Side-chain edits in a nanobody against a Vibrionaceae antitoxin protein

The target is the antitoxin Xre/MbcA/ParS-like toxin-binding domain-containing protein from Vibrionaceae.

Target sequence: MNEQLDAEIKSRLMAIFNDEALCDEWLSNSKKPLGGVSPLEALKRADGKAKVLEMIARIETGDFS

Starting nanobody sequence: EVQLVESGGGLVQPGGSLRLSCAASGFTFSFYLMSWVRQAPGKGLEWIGRISMFGSTTYNPSLKSLVTISRDNSKNTLYLQMNSLRAEDTATYYCAREDLTLDSQGDVYAIMDYWGQGTTVTVSS

Here is the predicted structure of the unmutated complex.
């Protein structure tokens, strides 16, 4: 997992997947809620962290869509 | 070994209430999402709902008004509270552990990797 990644995002993804390769895969693939960019790409944008955290929160609540 | 054991089923009158329990062992219960599923006689499986490791719930919309899922992590126990029971709620009720993974598009989905043997609820006058 990228060591420059925000620590909150890293820890929450590891709690969800308990598998670093799955975390990296999720972060690298394009997401429709992000307008077709990956979470890693979205994190370069001003509002990207908030959008990525919202996606993580939905996974944590069991709302997979 | 992972073990899930449902209990609390039985005969109940229409309009009655029942609480089912699912005792978990062999894994760290608080790390997993859990779900309830039921199967009426001669019918397919019907998903009831899911509770996250943090206590958030998601329900089958057709059952949302009838059921409440809760968990007590200190007792390694999952619960299903059912109210206003009807004859069509007669079924075997299963608890299941969910594990999260990714599909070929990199999107999250859950696998129900361990199931209990079920407990039977009969709603009859």
């Amino acid at each position: 997992m990228n060591e420059q990644l925000d620590a909150e995002i890293k820890s929450r993804l590891m709690a969800i997947f308990n598998d670093e390769a799955l975390c990296d895969e999720w972060l690298s693939n394009s997401k429709k809620p992000l307008g077709g960019v990956s979470p890693l790409e979205a994190l370069k944008r001003a509002d990207g962290k908030a959008k990525v955290l919202e996606m993580i929160a939905r996974i944590e609540t069991g709302d997979f869509s | 070994e992972v073990q899930l054991v449902e209990s609390g089923g039985g005969l109940v009158q229409p309009g009655g209430s029942l609480r089912l329990s699912c005792a978990a062992s062999g894994f760290t219960f608080s790390f997993y999402l859990m779900s309830w599923v039921r199967q009426a006689p001669g019918k397919g499986l019907e998903w009831i709902g899911r509770i996250s490791m943090f206590g958030s719930t998601t329900y089958n919309p057709s059952l949302k008004s009838l059921v409440t899922i809760s968990r007590d992590n200190s007792k390694n126990t999952l619960y299903l509270q059912m109210n206003s029971l009807r004859a069509e709620d007669t079924a075997t009720y299963y608890c299941a552990r969910e594990d999260l993974t990714l599909d070929s598009q990199g999107d999250v989905y859950a696998i129900m990797d361990y199931w209990g043997q079920g407990t039977t609820v009969t709603v009859s006058s």

Every structure and every effect on binding described here is computed by a predictive model, not measured.

The first step combines p.Phe31Asn in CDR1 with p.Ser56Val in CDR2 (numbering is sequential along each chain). Predicted binding is stronger than for the starting nanobody. Phe31 has no steady partner, whereas the smaller Asn31 rests against target Ala15. Val56 lies against target Thr61, as the serine does, and its branched, nonpolar side chain may better suit the threonine methyl group. Elsewhere, binder Met53, Leu100 and Ala110 gain contacts with target Glu60, Ile16 and Phe64, respectively, while binder Arg50 leaves target Phe64 and binder Asp107 loses its salt bridge to target Lys31. Neither edit can be credited alone. Both enter the reference, the best design so far, on which each new edit is made.

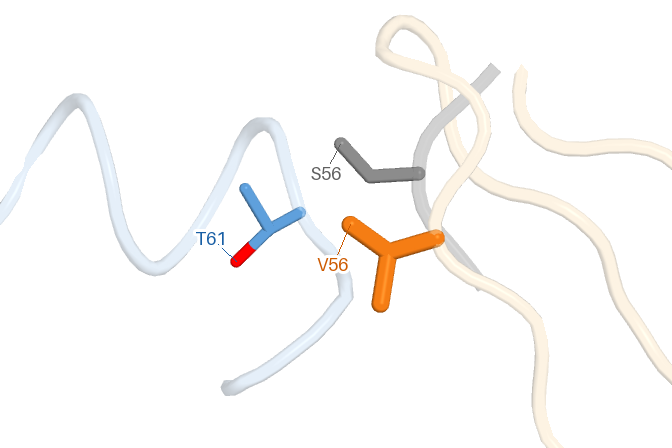
The p.Ser56Val edit beside target Thr61, with the old side chain gray, the new one orange and the target blue. Only one of the repeated predictions is pictured each time, with dashes for its possible hydrogen bonds; only those that persist from model to model count as bonds in the text.

Next, p.Thr101Tyr in CDR3 underperforms in silico. Both side chains only graze target Phe17 and Leu22, so the ring appears to add bulk without useful packing. Binder Tyr32 gains a hydrogen bond to target Asn18, and the contacts offer no clear cause for the decline. Thr101 stays.

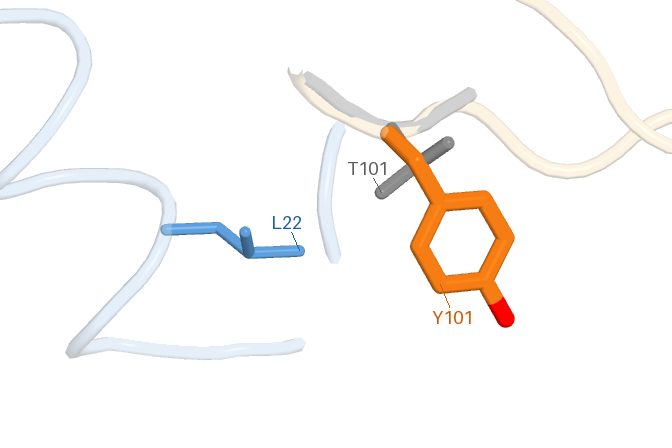
The p.Thr101Tyr edit near target Leu22.

With p.Asn31Lys, predicted binding is essentially unchanged. The lysine gives up the asparagine's contact with target Ala15 and finds no lasting replacement, which suggests that this contact contributes little. The reference keeps Asn31.

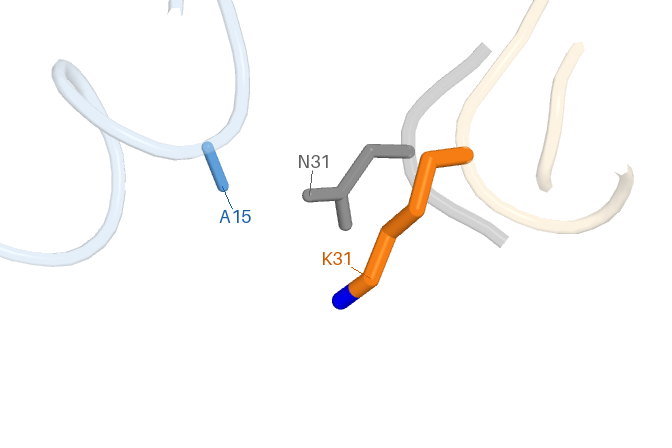
The p.Asn31Lys edit with target Ala15.

The CDR3 edit p.Leu102His is expected to reduce affinity sharply. Leu102 sits against target Phe17, Leu22, Glu25 and Trp26, a largely hydrophobic group of helical residues. The histidine variant cannot be placed reliably on the target, so its contacts are unknown, but a flat, polar ring is plausibly a poor substitute for leucine here. Leu102 is retained.

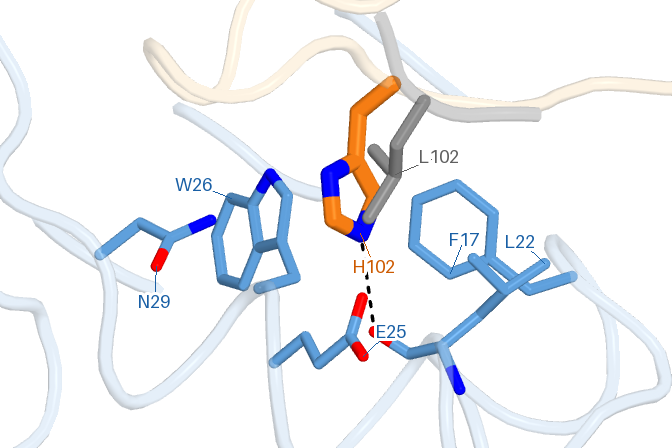
The p.Leu102His edit among target Phe17, Leu22, Glu25, Trp26 and Asn29.

In CDR2, p.Phe54Leu outperforms the reference in silico. Both residues lie against target Glu60, and the variant also shows a hydrogen bond from binder Ser52 to the Glu60 backbone, one seen in the starting design but not in the reference. The smaller leucine may cover the glutamate's methylene groups while letting the loop settle more favorably. Leu54 is carried forward.

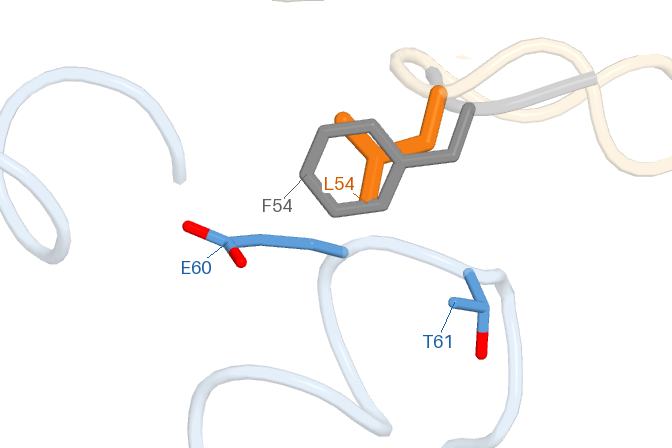
The p.Phe54Leu edit beside target Glu60 and Thr61.

The following step, p.Leu100Phe in CDR3, makes predicted binding weaker. Leu100 touches target Ile16 and Phe64, and phenylalanine extends that reach to target Phe17 and Ile59. Touching more of the target does not guarantee a better fit, and the rigid ring may crowd this hydrophobic patch. The edit is dropped.

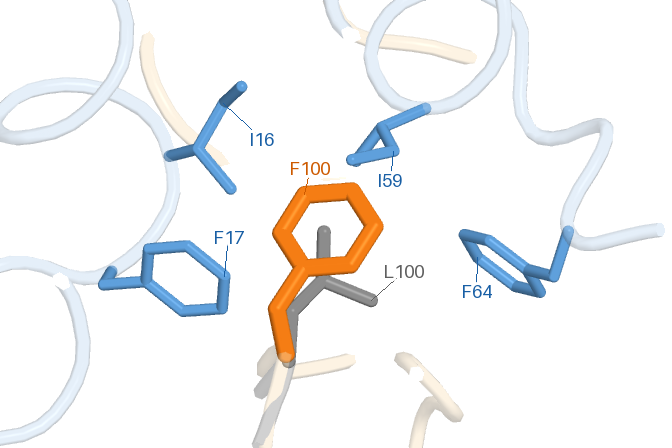
The p.Leu100Phe edit among target Ile16, Phe17, Ile59 and Phe64.

With p.Leu102Phe, the design underperforms by a wide margin in silico. The leucine's packing against target Phe17, Leu22, Glu25 and Trp26 gives way to a complex too uncertain to interpret. Because phenylalanine is also nonpolar, the site probably depends on size and shape as well as hydrophobicity. The reference is unchanged.

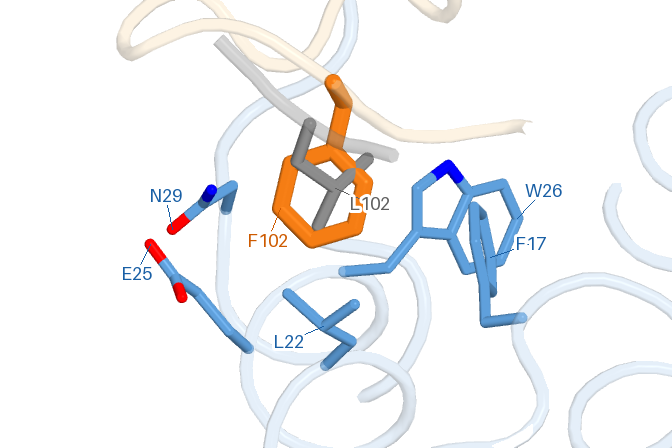
The p.Leu102Phe edit with target Phe17, Leu22, Glu25, Trp26 and Asn29.

The edit p.Leu100Val is expected to enhance affinity. Valine keeps the leucine's contacts with target Ile16 and Phe64 and adds target Phe17. Binder Tyr32 gains a hydrogen bond to target Asn18, although binder Gly106 loses its backbone hydrogen bond to target Lys31 and binder Val108 no longer meets Phe17. Phenylalanine at position 100 also reaches Phe17, so that contact alone cannot explain the gain. More likely, a compact side chain lets the surfaces meet without crowding. Val100 joins the reference.

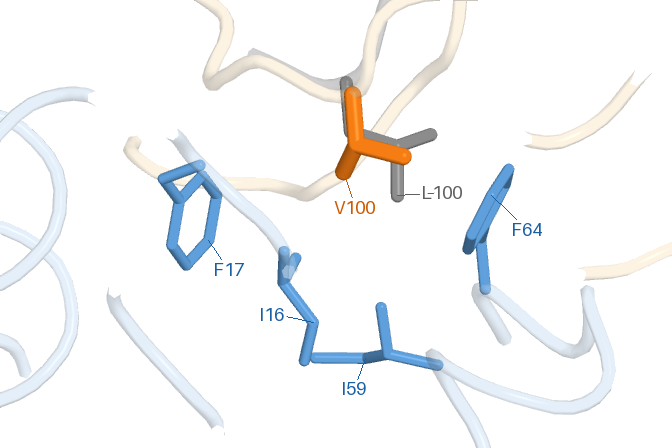
The p.Leu100Val edit among target Ile16, Phe17, Ile59 and Phe64.

After p.Val56Gln, predicted binding is weaker. Glutamine still lies against target Thr61, and binder Met53 gains a contact with target Ile16, so no lost interaction accounts for the result. A long, flexible, polar side chain may simply be more costly to hold in place. Val56 remains.

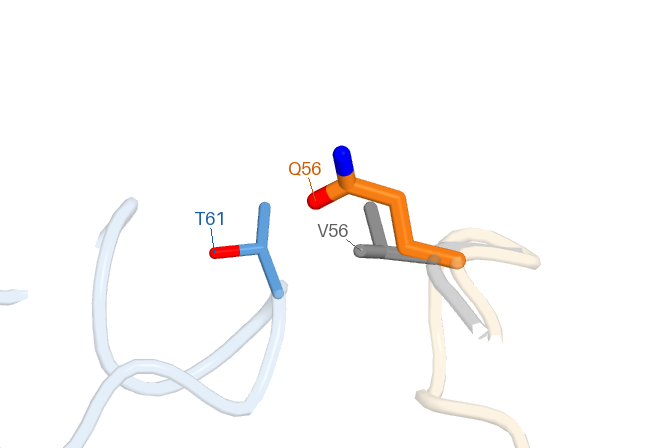
The p.Val56Gln edit beside target Thr61.

The CDR1 edit p.Tyr32Ser is expected to reduce affinity. Tyr32 forms a hydrogen bond with target Asn18, whereas Ser32 has no consistent contact. Both carry a hydroxyl group, but serine is presumably too short to span the gap. Binder Met53 again picks up target Ile16, evidently without making up the difference, and Tyr32 is kept.

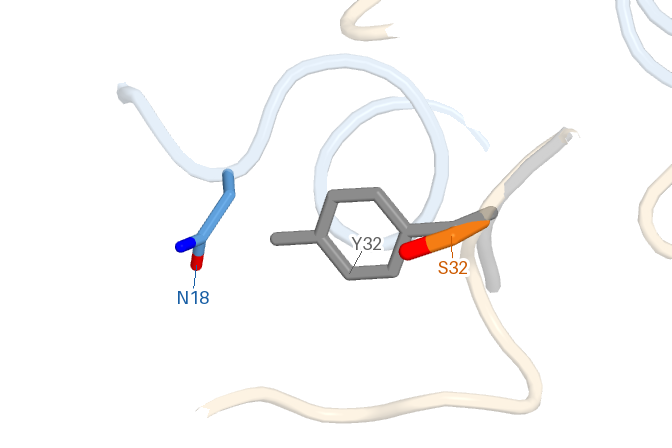
The p.Tyr32Ser edit with target Asn18.

In the next step, p.Met53Phe in CDR2 underperforms severely in silico. Methionine rests on target Glu60, and phenylalanine keeps that contact while adding target Ile16. These contacts do not explain so large a loss, though a rigid ring may fit poorly where a flexible chain can adapt. The edit is set aside.

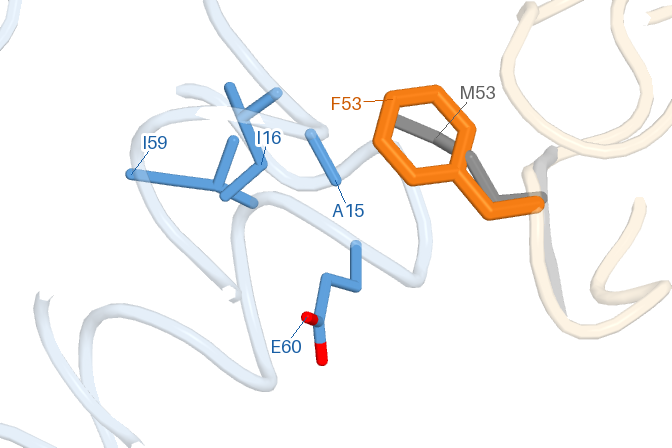
The p.Met53Phe edit among target Ala15, Ile16, Ile59 and Glu60.

At the same position, p.Met53Lys makes predicted binding far weaker. Lysine forms no salt bridge with target Glu60, and instead trades the methionine's packing there for a hydrogen bond to the backbone of target Ala15. Binder Asn31, Tyr32 and Leu54 lose their respective contacts with target Ala15, Asn18 and Glu60, while binder Arg50 and Gly106 gain hydrogen bonds to target Gly62 and Lys31. The charge appears to rearrange the interface, and the two edits at this position suggest a need for both flexibility and nonpolar character. Met53 stays.

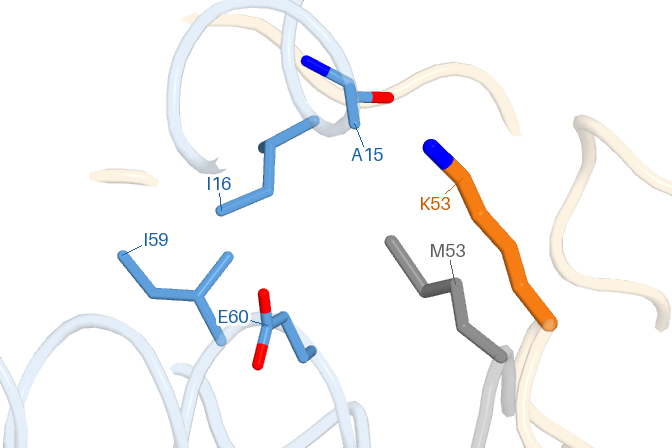
The p.Met53Lys edit among target Ala15, Ile16, Ile59 and Glu60.

For p.Leu102Trp, a large reduction in affinity is expected. No dependable arrangement of the complex emerges. The indole is probably too large for the space that leucine occupies beside target Phe17, Leu22, Glu25 and Trp26, and the edit is not kept.

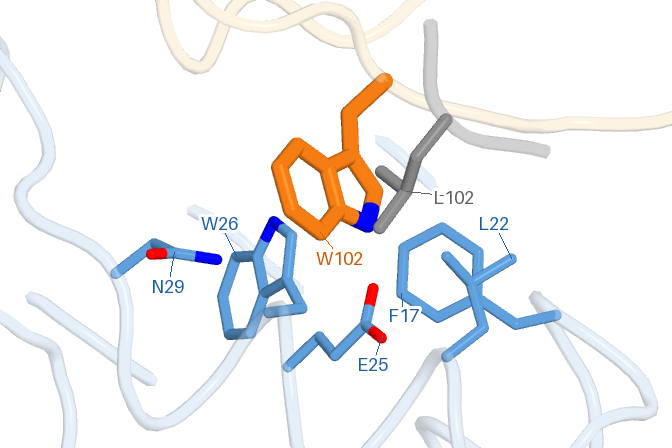
The p.Leu102Trp edit with target Phe17, Leu22, Glu25, Trp26 and Asn29.

The edit p.Leu102Arg greatly underperforms in silico. Arginine could in principle pair with target Glu25, but the variant's position on the target is uncertain and gives no evidence of this. Bringing a long, charged side chain among the leucine's other, hydrophobic neighbors is likely to be costly. Leu102 remains in the reference.

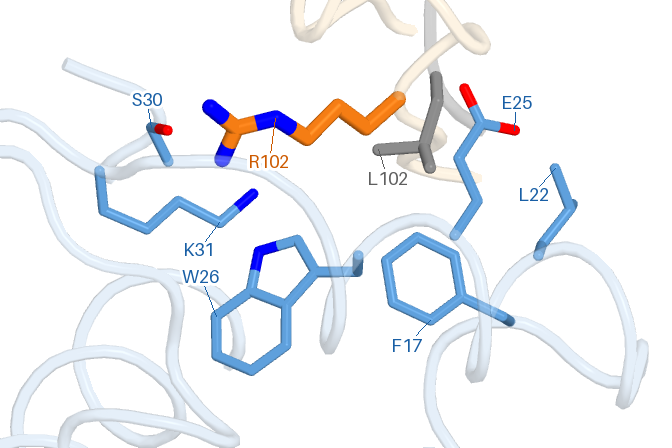
The p.Leu102Arg variant laid onto the reference pose, with target Phe17, Leu22, Glu25, Trp26, Ser30 and Lys31.

With p.Ser52Arg in CDR2, predicted binding is much weaker. Serine hydrogen-bonds to the backbone of target Glu60 and sits against target Thr61, whereas the arginine variant yields no trustworthy bound structure. So close an approach to the target backbone probably leaves little room for a long side chain. Ser52 is retained.

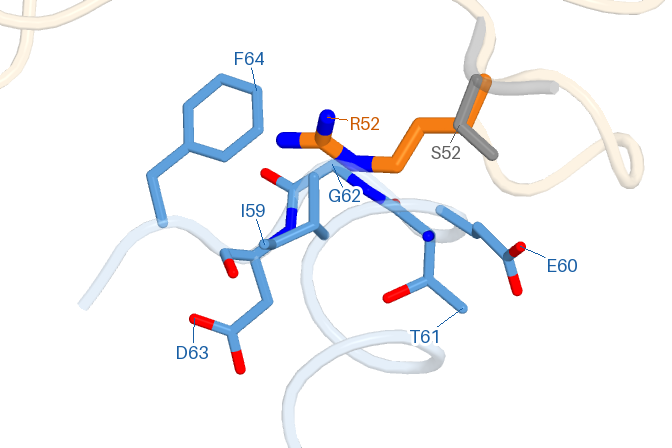
The p.Ser52Arg variant laid onto the reference pose, with target residues Ile59 through Phe64.

The CDR3 edit p.Asp113Thr outperforms the reference in silico. Neither residue makes sustained contact with the target, so the contacts do not explain the gain. Removing a negative charge or altering the loop's preferred shape might act indirectly. Thr113 is carried forward.

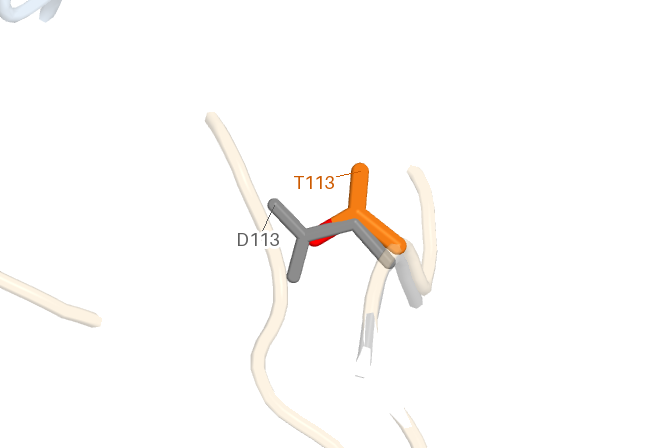
The p.Asp113Thr edit, with no target residue close enough to be drawn.

The best design overall combines p.Phe31Asn, p.Phe54Leu, p.Ser56Val, p.Leu100Val and p.Asp113Thr. Its predicted binding is far stronger than that of the starting nanobody, and its interface is modelled with confidence.

Final nanobody sequence: EVQLVESGGGLVQPGGSLRLSCAASGFTFSNYLMSWVRQAPGKGLEWIGRISMLGVTTYNPSLKSLVTISRDNSKNTLYLQMNSLRAEDTATYYCAREDVTLDSQGDVYAIMTYWGQGTTVTVSS

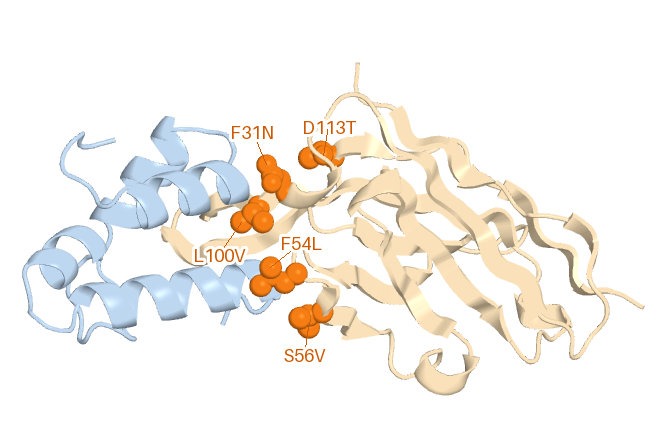
The whole final complex, with the target pale blue, the binder pale orange and the side chains that differ from the start as orange spheres.

Against this target, the predictions favor closely fitted aliphatic side chains in CDR3. Binder Leu102 meets target Phe17, Leu22, Glu25 and Trp26, and every aromatic or charged replacement tried fares far worse. At binder position 100, facing target Ile16, Phe17 and Phe64, valine is preferred to leucine, and leucine to phenylalanine. Binder Leu33, Val108 and Ala110 complete the packing around target Phe64, although no edit tests them.

Along target Glu60 and Thr61, the predictions favor a CDR2 with a small hydrogen-bonding Ser52, a flexible nonpolar Met53, leucine over phenylalanine at 54, and valine over glutamine at 56. Binder position 32 benefits from tyrosine's reach to target Asn18, position 31 accepts asparagine or lysine, and position 113, away from the interface, does better with threonine than aspartate. The changes to avoid in the binder are new aromatic rings at positions 53, 100, 101 and 102, and long, positively charged side chains at 52, 53 and 102, even where a target glutamate lies nearby.